# Side-chain substitutions in a nanobody against a restriction endonuclease

The target was a restriction endonuclease from Candidatus Tokpelaia sp., possibly a single domain of it. The site consisted of a helical face and the loops that follow it.

Target sequence: MPAALDIAHNNILPWCASAGFAFGLSCFFTKRRKMAKIPDLTIMKSNHGKSFAFPDIIETIYDRKVIKFSNPSLLLQLKSAANNTISIINSLPGWTGRVNEFGNYVEIKFAEECLKLGLKYTSPKTTKGGIRATGYPDGFIDDAYPCYVEIKTYADGSENSSFRSFYFSPSASPKITQDASHLLVGFATTKTARLVSGKAHFTDMFLKQVKLKLEFQQNNKHIYNPAQLLQGQL

Starting binder, a 118-residue nanobody (VHH): EVQLVESGGGLVQPGGSLRLSCTASGMTGSILGMGWYRQAPGNQRELAATILSDGDAYYADSVKGRFTISRDKNTVYLQMNSLKPEDTAVYYCHLFLLLGGRILELYWGQGTQVTVSS

A model of the two together, with the target as the first chain:
Amino acid sequence: MPAALDIAHNNILPWCASAGFAFGLSCFFTKRRKMAKIPDLTIMKSNHGKSFAFPDIIETIYDRKVIKFSNPSLLLQLKSAANNTISIINSLPGWTGRVNEFGNYVEIKFAEECLKLGLKYTSPKTTKGGIRATGYPDGFIDDAYPCYVEIKTYADGSENSSFRSFYFSPSASPKITQDASHLLVGFATTKTARLVSGKAHFTDMFLKQVKLKLEFQQNNKHIYNPAQLLQGQL
Amino acid sequence: EVQLVESGGGLVQPGGSLRLSCTASGMTGSILGMGWYRQAPGNQRELAATILSDGDAYYADSVKGRFTISRDKNTVYLQMNSLKPEDTAVYYCHLFLLLGGRILELYWGQGTQVTVSS
Repeated sequence: MPAALDIAHNNILPWCASAGFAFGLSCFFTKRRKMAKIPDLTIMKSNHGKSFAFPDIIETIYDRKVIKFSNPSLLLQLKSAANNTISIINSLPGWTGRVNEFGNYVEIKFAEECLKLGLKYTSPKTTKGGIRATGYPDGFIDDAYPCYVEIKTYADGSENSSFRSFYFSPSASPKITQDASHLLVGFATTKTARLVSGKAHFTDMFLKQVKLKLEFQQNNKHIYNPAQLLQGQL
Repeated sequence: EVQLVESGGGLVQPGGSLRLSCTASGMTGSILGMGWYRQAPGNQRELAATILSDGDAYYADSVKGRFTISRDKNTVYLQMNSLKPEDTAVYYCHLFLLLGGRILELYWGQGTQVTVSS
């Protein structure tokens, strides 16, 4: 259907006189909405490597406030859940799953210990109502003082290293849907996939500096598809 | 799609007993825990009892020794003995579910009224 015709219910008009551009307006405009302009790339380039406070990032990108954590009774409960998590994991057979999945295992045990204390630790929903396993944050506690929770494991003794421990990639459908406190709970790990007793670190996510590292990515279905090339295939 | 069907509430004299049950259906994940929260008028929902997938049971201090939680597959039971007027509340079944090995969800029943009065 080349320009005109079948698009009557699109409230248009006449763009039909424009030749050959396949003004399948919905198709054309949908692609255009997802593409940024070149000046936007220049602005992004100028910000690569710059740091921003975490609350400013969340407020700017998601229009949500990061509330300073000031709930001592919840903190005491979370510390108790964390200590119980360490005890339970260290009493079980050693971790035999993939090394990169140990943090997920720790999160599940932490969530179980939260349930024992009456805390409602769940995976947060996205702005579209679905649930996504990946990305920040890991969990949400639905309390009179709502709190997002990120669970991290780190090698014991690496607390002061420059090794990247926190990674945040903004999403068009974020898991941050309300103003809330944000906590990170870090569990120190041993070389034998245990947790160090008494060593759970709690961070109120009022980080002064979170570094912006720009990344462009594309998957195989675009790289190896001739229809996704601006020029003909080789 | 997940549904929790509760039963067993009602009116009972102080010192009496009731047995609540809750059956979960429509799940596609692993049950990590099931149990009961309760909510008296004007109060927030609070834990009464929960039982985890390993069979360990946990109770609020206010019900320890009087309530017993047990589970048979997808059904959880709360035996409530020596009931007191302070136990008057709506009792909500909860289901703690692990989907796909990563996603933690908490589901609630519609609630059943327990009233303890002379």

Nothing was measured; all structures and outcomes were computed predictions. Residues were numbered sequentially along each chain, without an antibody numbering scheme. Each candidate was compared with the parent sequence, meaning the best design up to that point.

## CDR3 along the helix and loops

The first candidate carried Leu106Asn, replacing a leucine that rested against target Lys120. With this substitution, the binder was predicted to hold the target more firmly. Asn106 hydrogen-bonded to the backbone of target Tyr121, and the backbone of binder Leu104 gained a hydrogen bond to target Thr122. A small amide probably suited the exposed backbone of this loop better than a hydrocarbon did. Asn106 was carried forward.

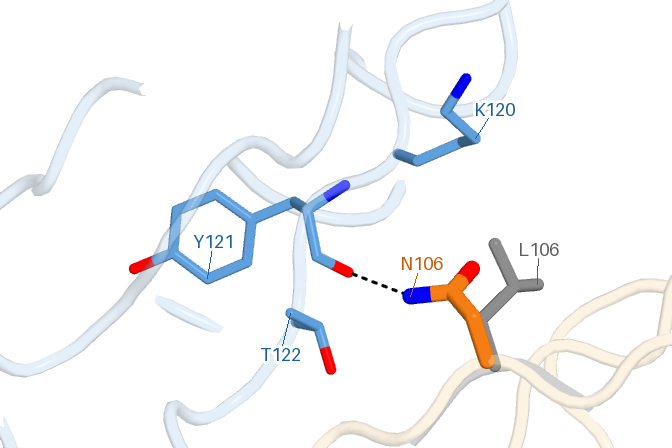
Leu106Asn, with the old side chain in gray, the new one in orange, and target Lys120, Tyr121 and Thr122 in blue. Throughout, dashed lines are the polar contacts of just the one model drawn; a bond that most other predictions lack is treated as absent in the text.

Arg102Lys replaced an arginine that lay against target Asn104 and Ala133, hydrogen-bonding to the former and to the backbone of the latter. This conservative change left predicted binding about as it was. Lysine touched both residues without the hydrogen bonds, suggesting that those bonds contributed little. The parent sequence kept Arg102.

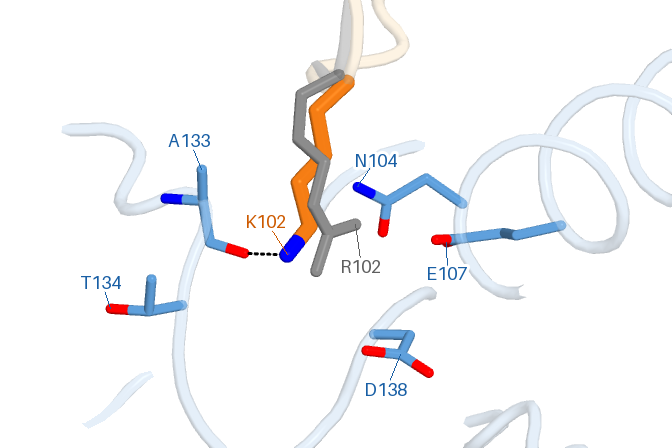
Arg102Lys beside target Asn104, Glu107 and Ala133.

Leu98Ile altered a side chain in contact with target Ile108. In the model, the binder now bound less readily. Ile98 still reached Ile108, but binder Leu104 lost its contact with target Ala111. Branching closer to the backbone may have disturbed how CDR3 sat on the helix. Leu98 was retained.

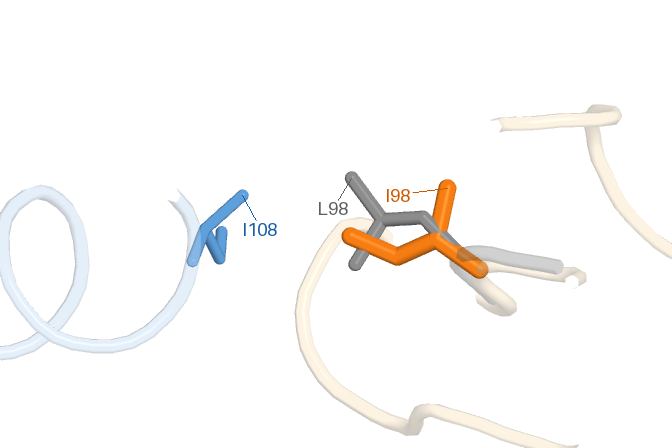
Leu98Ile next to target Ile108.

Leu104Arg put a charge where leucine had nestled against target Ala111 and Tyr121, with its backbone hydrogen-bonded to target Thr122 and Ser123. From the prediction, this variant seemed to bind far less strongly than the parent sequence. Arginine formed a salt bridge with target Glu107 and hydrogen bonds to the backbones of target Tyr121 and Asp138. However, the Ala111 and Thr122 contacts disappeared, as did the bond from binder Asn106 to Tyr121. The new polar contacts apparently could not replace the fit of leucine, which stayed.

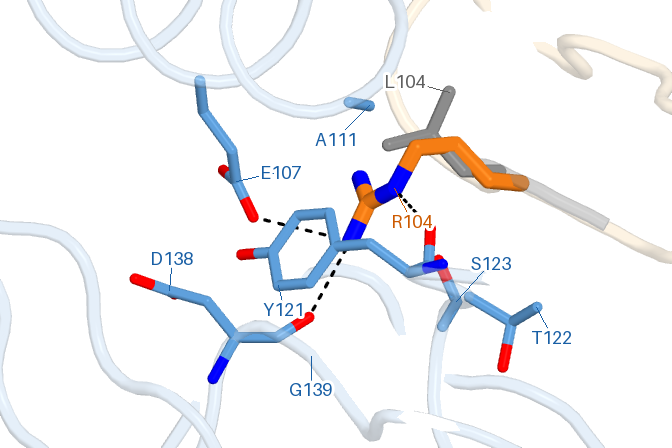
Leu104Arg among target Glu107, Ala111, Tyr121, Ser123 and Asp138.

## CDR2, CDR1 and the base of CDR3

Tyr58Leu, in CDR2, removed a tyrosine that leaned on target Lys116 and hydrogen-bonded to it. Computed affinity for this variant was far lower than for the parent sequence. The binder could not be placed reliably, so no new contacts could be read. Leucine may have lacked the reach and polar tip suited to this position, and it was not adopted.

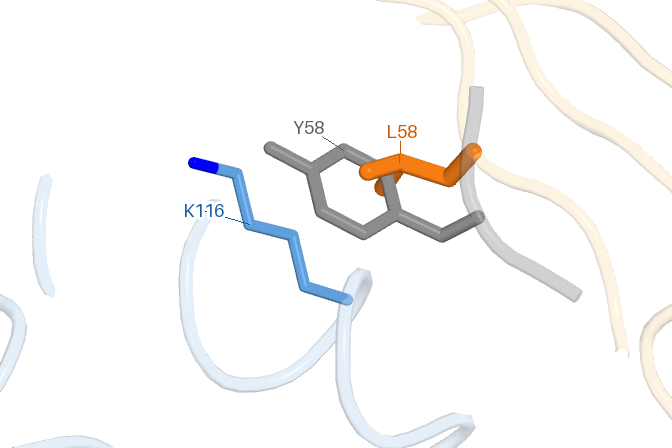
Tyr58Leu beside target Lys116.

Ile31Leu changed a CDR1 residue that made no consistent contact with the target. The substitution enhanced predicted affinity. Leu31 had no lasting contact either, so the contacts did not explain the gain. It joined Asn106 in the parent sequence.

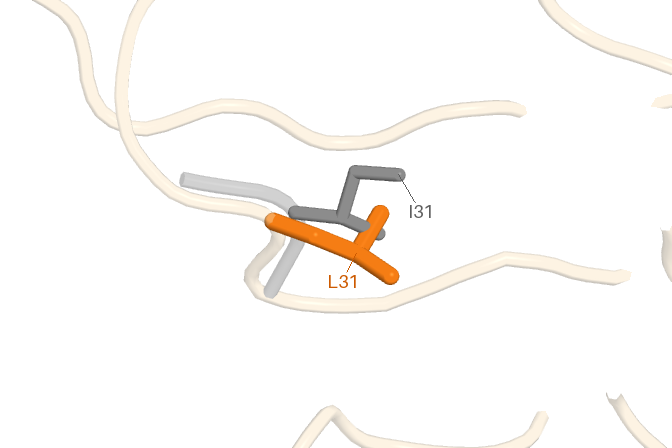
Ile31Leu, with no target residue near enough to be drawn.

Phe96Trp enlarged a CDR3 ring seated against target Ala111, Leu115 and Tyr121. With tryptophan there, the binder was expected to hold the target far less firmly. No dependable arrangement of the complex emerged. The larger indole plausibly did not fit the hydrophobic patch that had accommodated phenylalanine. Phe96 was kept.

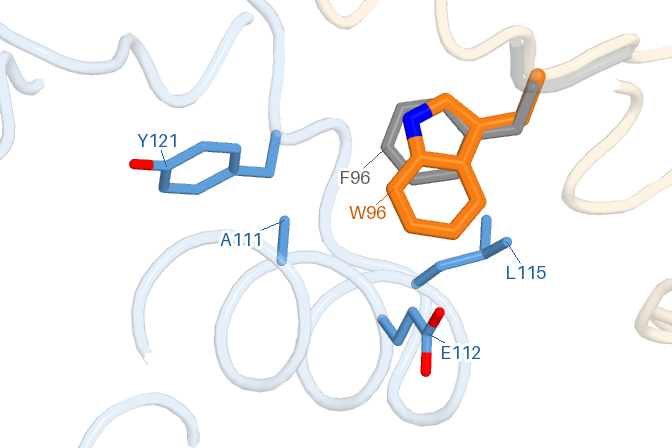
Phe96Trp with target Ala111, Glu112, Leu115 and Tyr121.

Leu32Asp replaced a CDR1 leucine that only grazed target Glu112. This acidic substitution greatly weakened modelled binding. The nanobody adopted a different pose, with Asp32 against target Leu76, outside the original site. Repulsion from Glu112, or the loss of a nonpolar residue supporting the binder's loops, could have been responsible. The candidate was dropped.

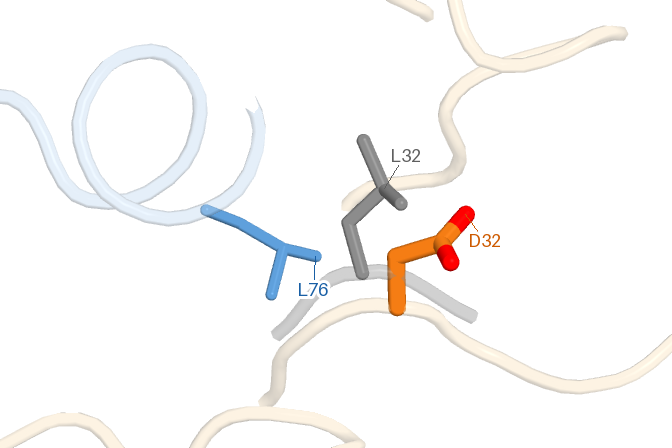
Leu32Asp near target Leu76, with the old binder superimposed on the new pose.

## CDR3 beside the target backbone

Asn106Leu restored the starting residue in place of the asparagine bonded to the backbone of target Tyr121. The binder was now predicted to bind less readily. Leucine returned to target Lys120, binder Leu104 lost its backbone hydrogen bond to target Thr122, and binder Leu52 lost touch with target Leu115. This mirrored the first candidate and supported a role for hydrogen bonding along the loop. Asn106 stayed.

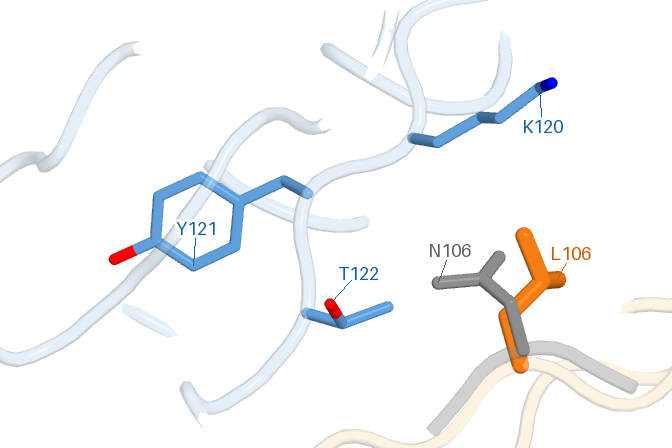
Asn106Leu alongside target Lys120, Tyr121 and Thr122.

Leu104Ile reshaped the side chain that touched target Ala111, Tyr121 and Thr122. The modelled variant appeared to bind less strongly than the parent sequence. Ile104 preserved the backbone hydrogen bonds to target Thr122 and Ser123 but packed only against Tyr121, and binder Leu52 again parted from target Leu115. Like arginine, isoleucine missed Ala111, suggesting that leucine's shape mattered as well as its hydrophobicity. Leu104 was retained.

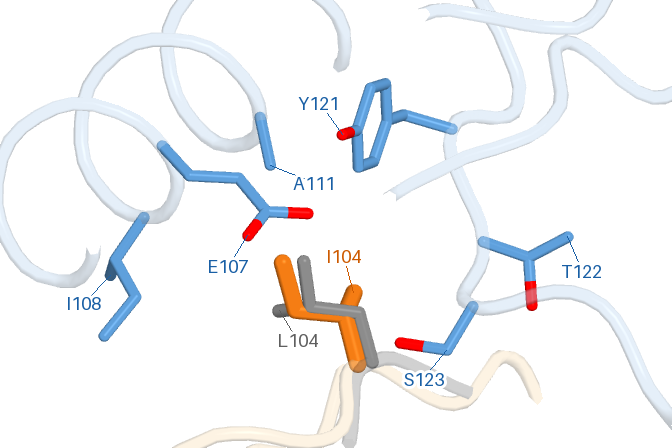
Leu104Ile among target Ala111, Tyr121, Thr122 and Ser123.

Asn106Ile exchanged the amide bonded to the backbone of target Tyr121 for a branched hydrocarbon. Relative to the parent sequence, predicted affinity was far lower. Ile106 lay against target Lys120 and Thr122, but the Tyr121 bond was gone, along with the bond from binder Leu104 to Thr122. Neither nonpolar residue tried here supported those bonds, and isoleucine's branching may also have crowded the loop. The parent sequence was unchanged.

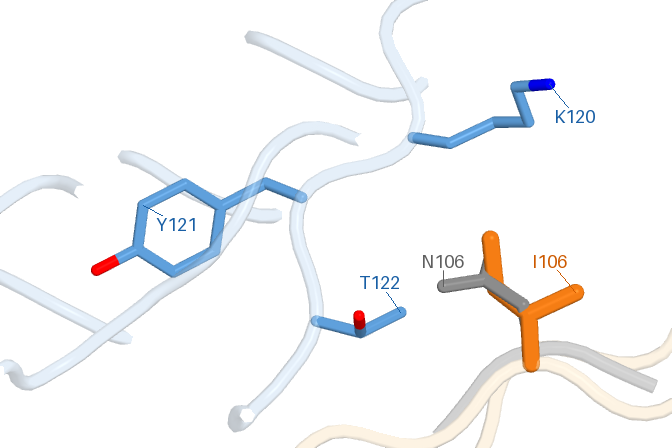
Asn106Ile with target Lys120, Tyr121 and Thr122.

## The two ends of the helical face

Leu52Met altered a CDR2 residue resting on target Leu115 and Lys116. The substitution raised computed affinity. Methionine kept both contacts and also reached target Glu112, probably because its longer, unbranched chain could extend along the helix. Met52 was carried forward.

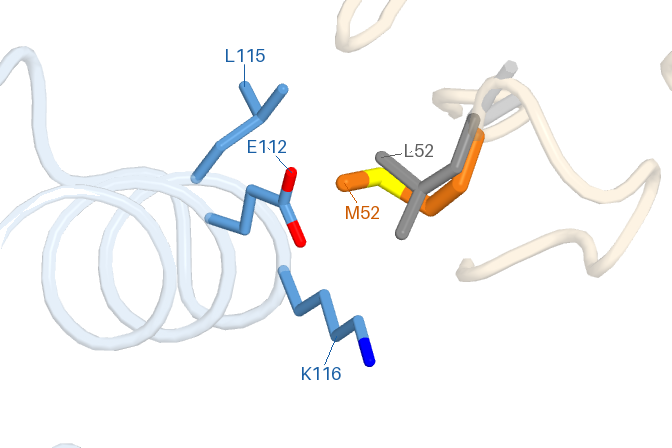
Leu52Met against target Glu112, Leu115 and Lys116.

Arg102Phe replaced the CDR3 arginine that touched target Asn104 and Ala133 and bonded to the Ala133 backbone. With phenylalanine, the binder was predicted to hold the target about as firmly. The ring stayed on Asn104 and traded Ala133 for target Glu101 and Ile108. Together with the lysine result, this suggested that the position required neither charge nor hydrogen bonds. Arg102 remained.

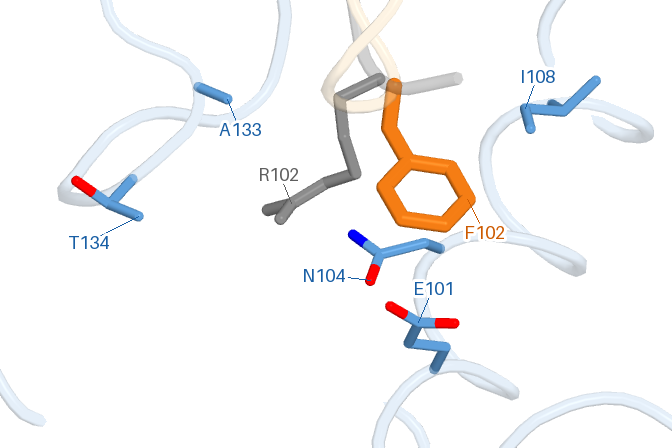
Arg102Phe near target Glu101, Asn104, Ile108 and Ala133.

Tyr58Arg introduced a positive charge where the CDR2 tyrosine lay against target Lys116. In the prediction, the variant seemed to bind about as strongly as the parent sequence. Arginine kept that contact despite bringing like charges together, and binder Asp56 gained a salt bridge to Lys116 that may have offset the repulsion. Unlike leucine, arginine shared tyrosine's long reach and polar end, which might explain why it was tolerated. Tyr58 was kept.

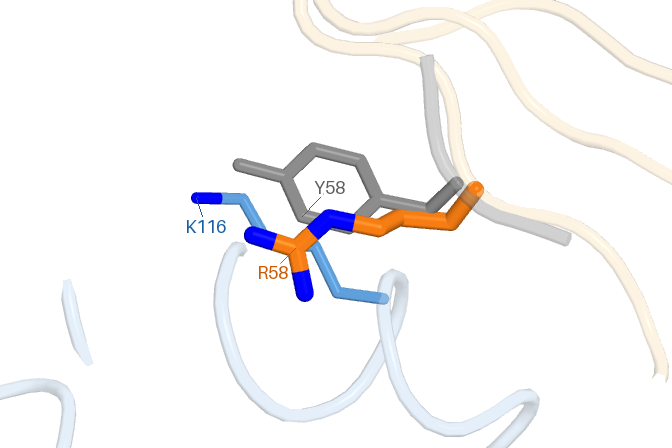
Tyr58Arg next to target Lys116.

## The whole interface

The best design was Ile31Leu+Leu52Met+Leu106Asn, which was predicted to bind far better than the starting nanobody.

Final sequence: EVQLVESGGGLVQPGGSLRLSCTASGMTGSLLGMGWYRQAPGNQRELAATIMSDGDAYYADSVKGRFTISRDKNTVYLQMNSLKPEDTAVYYCHLFLLLGGRILENYWGQGTQVTVSS

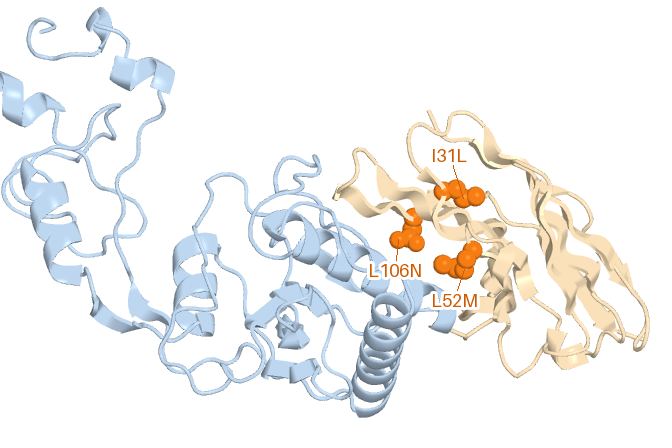
The final complex, with the target in pale blue, the binder in pale orange, and the side chains of Ile31Leu+Leu52Met+Leu106Asn as orange spheres.

The predictions favored a closely fitted hydrophobic core, with binder Phe96, Leu98 and Leu104 covering target Ile108, Ala111, Leu115 and Tyr121. Beside it, they favored hydrogen bonds to the target loop from Tyr121 to Ser123, supplied by a small amide at binder position 106 and the backbone of Leu104. In CDR2, flexible methionine was preferred at 52, and a long side chain with a polar end at 58. Leucine was preferred at binder position 31 for no evident reason, while position 102 accepted arginine, lysine or phenylalanine.

The binder changes to avoid were a larger ring at 96, isoleucine at 98 or 104, arginine at 104, aspartate at 32, and branched nonpolar residues at 58 or 106. Across these models, preserving the core's shape and the hydrogen bonds along the loop appeared to matter more than adding salt bridges.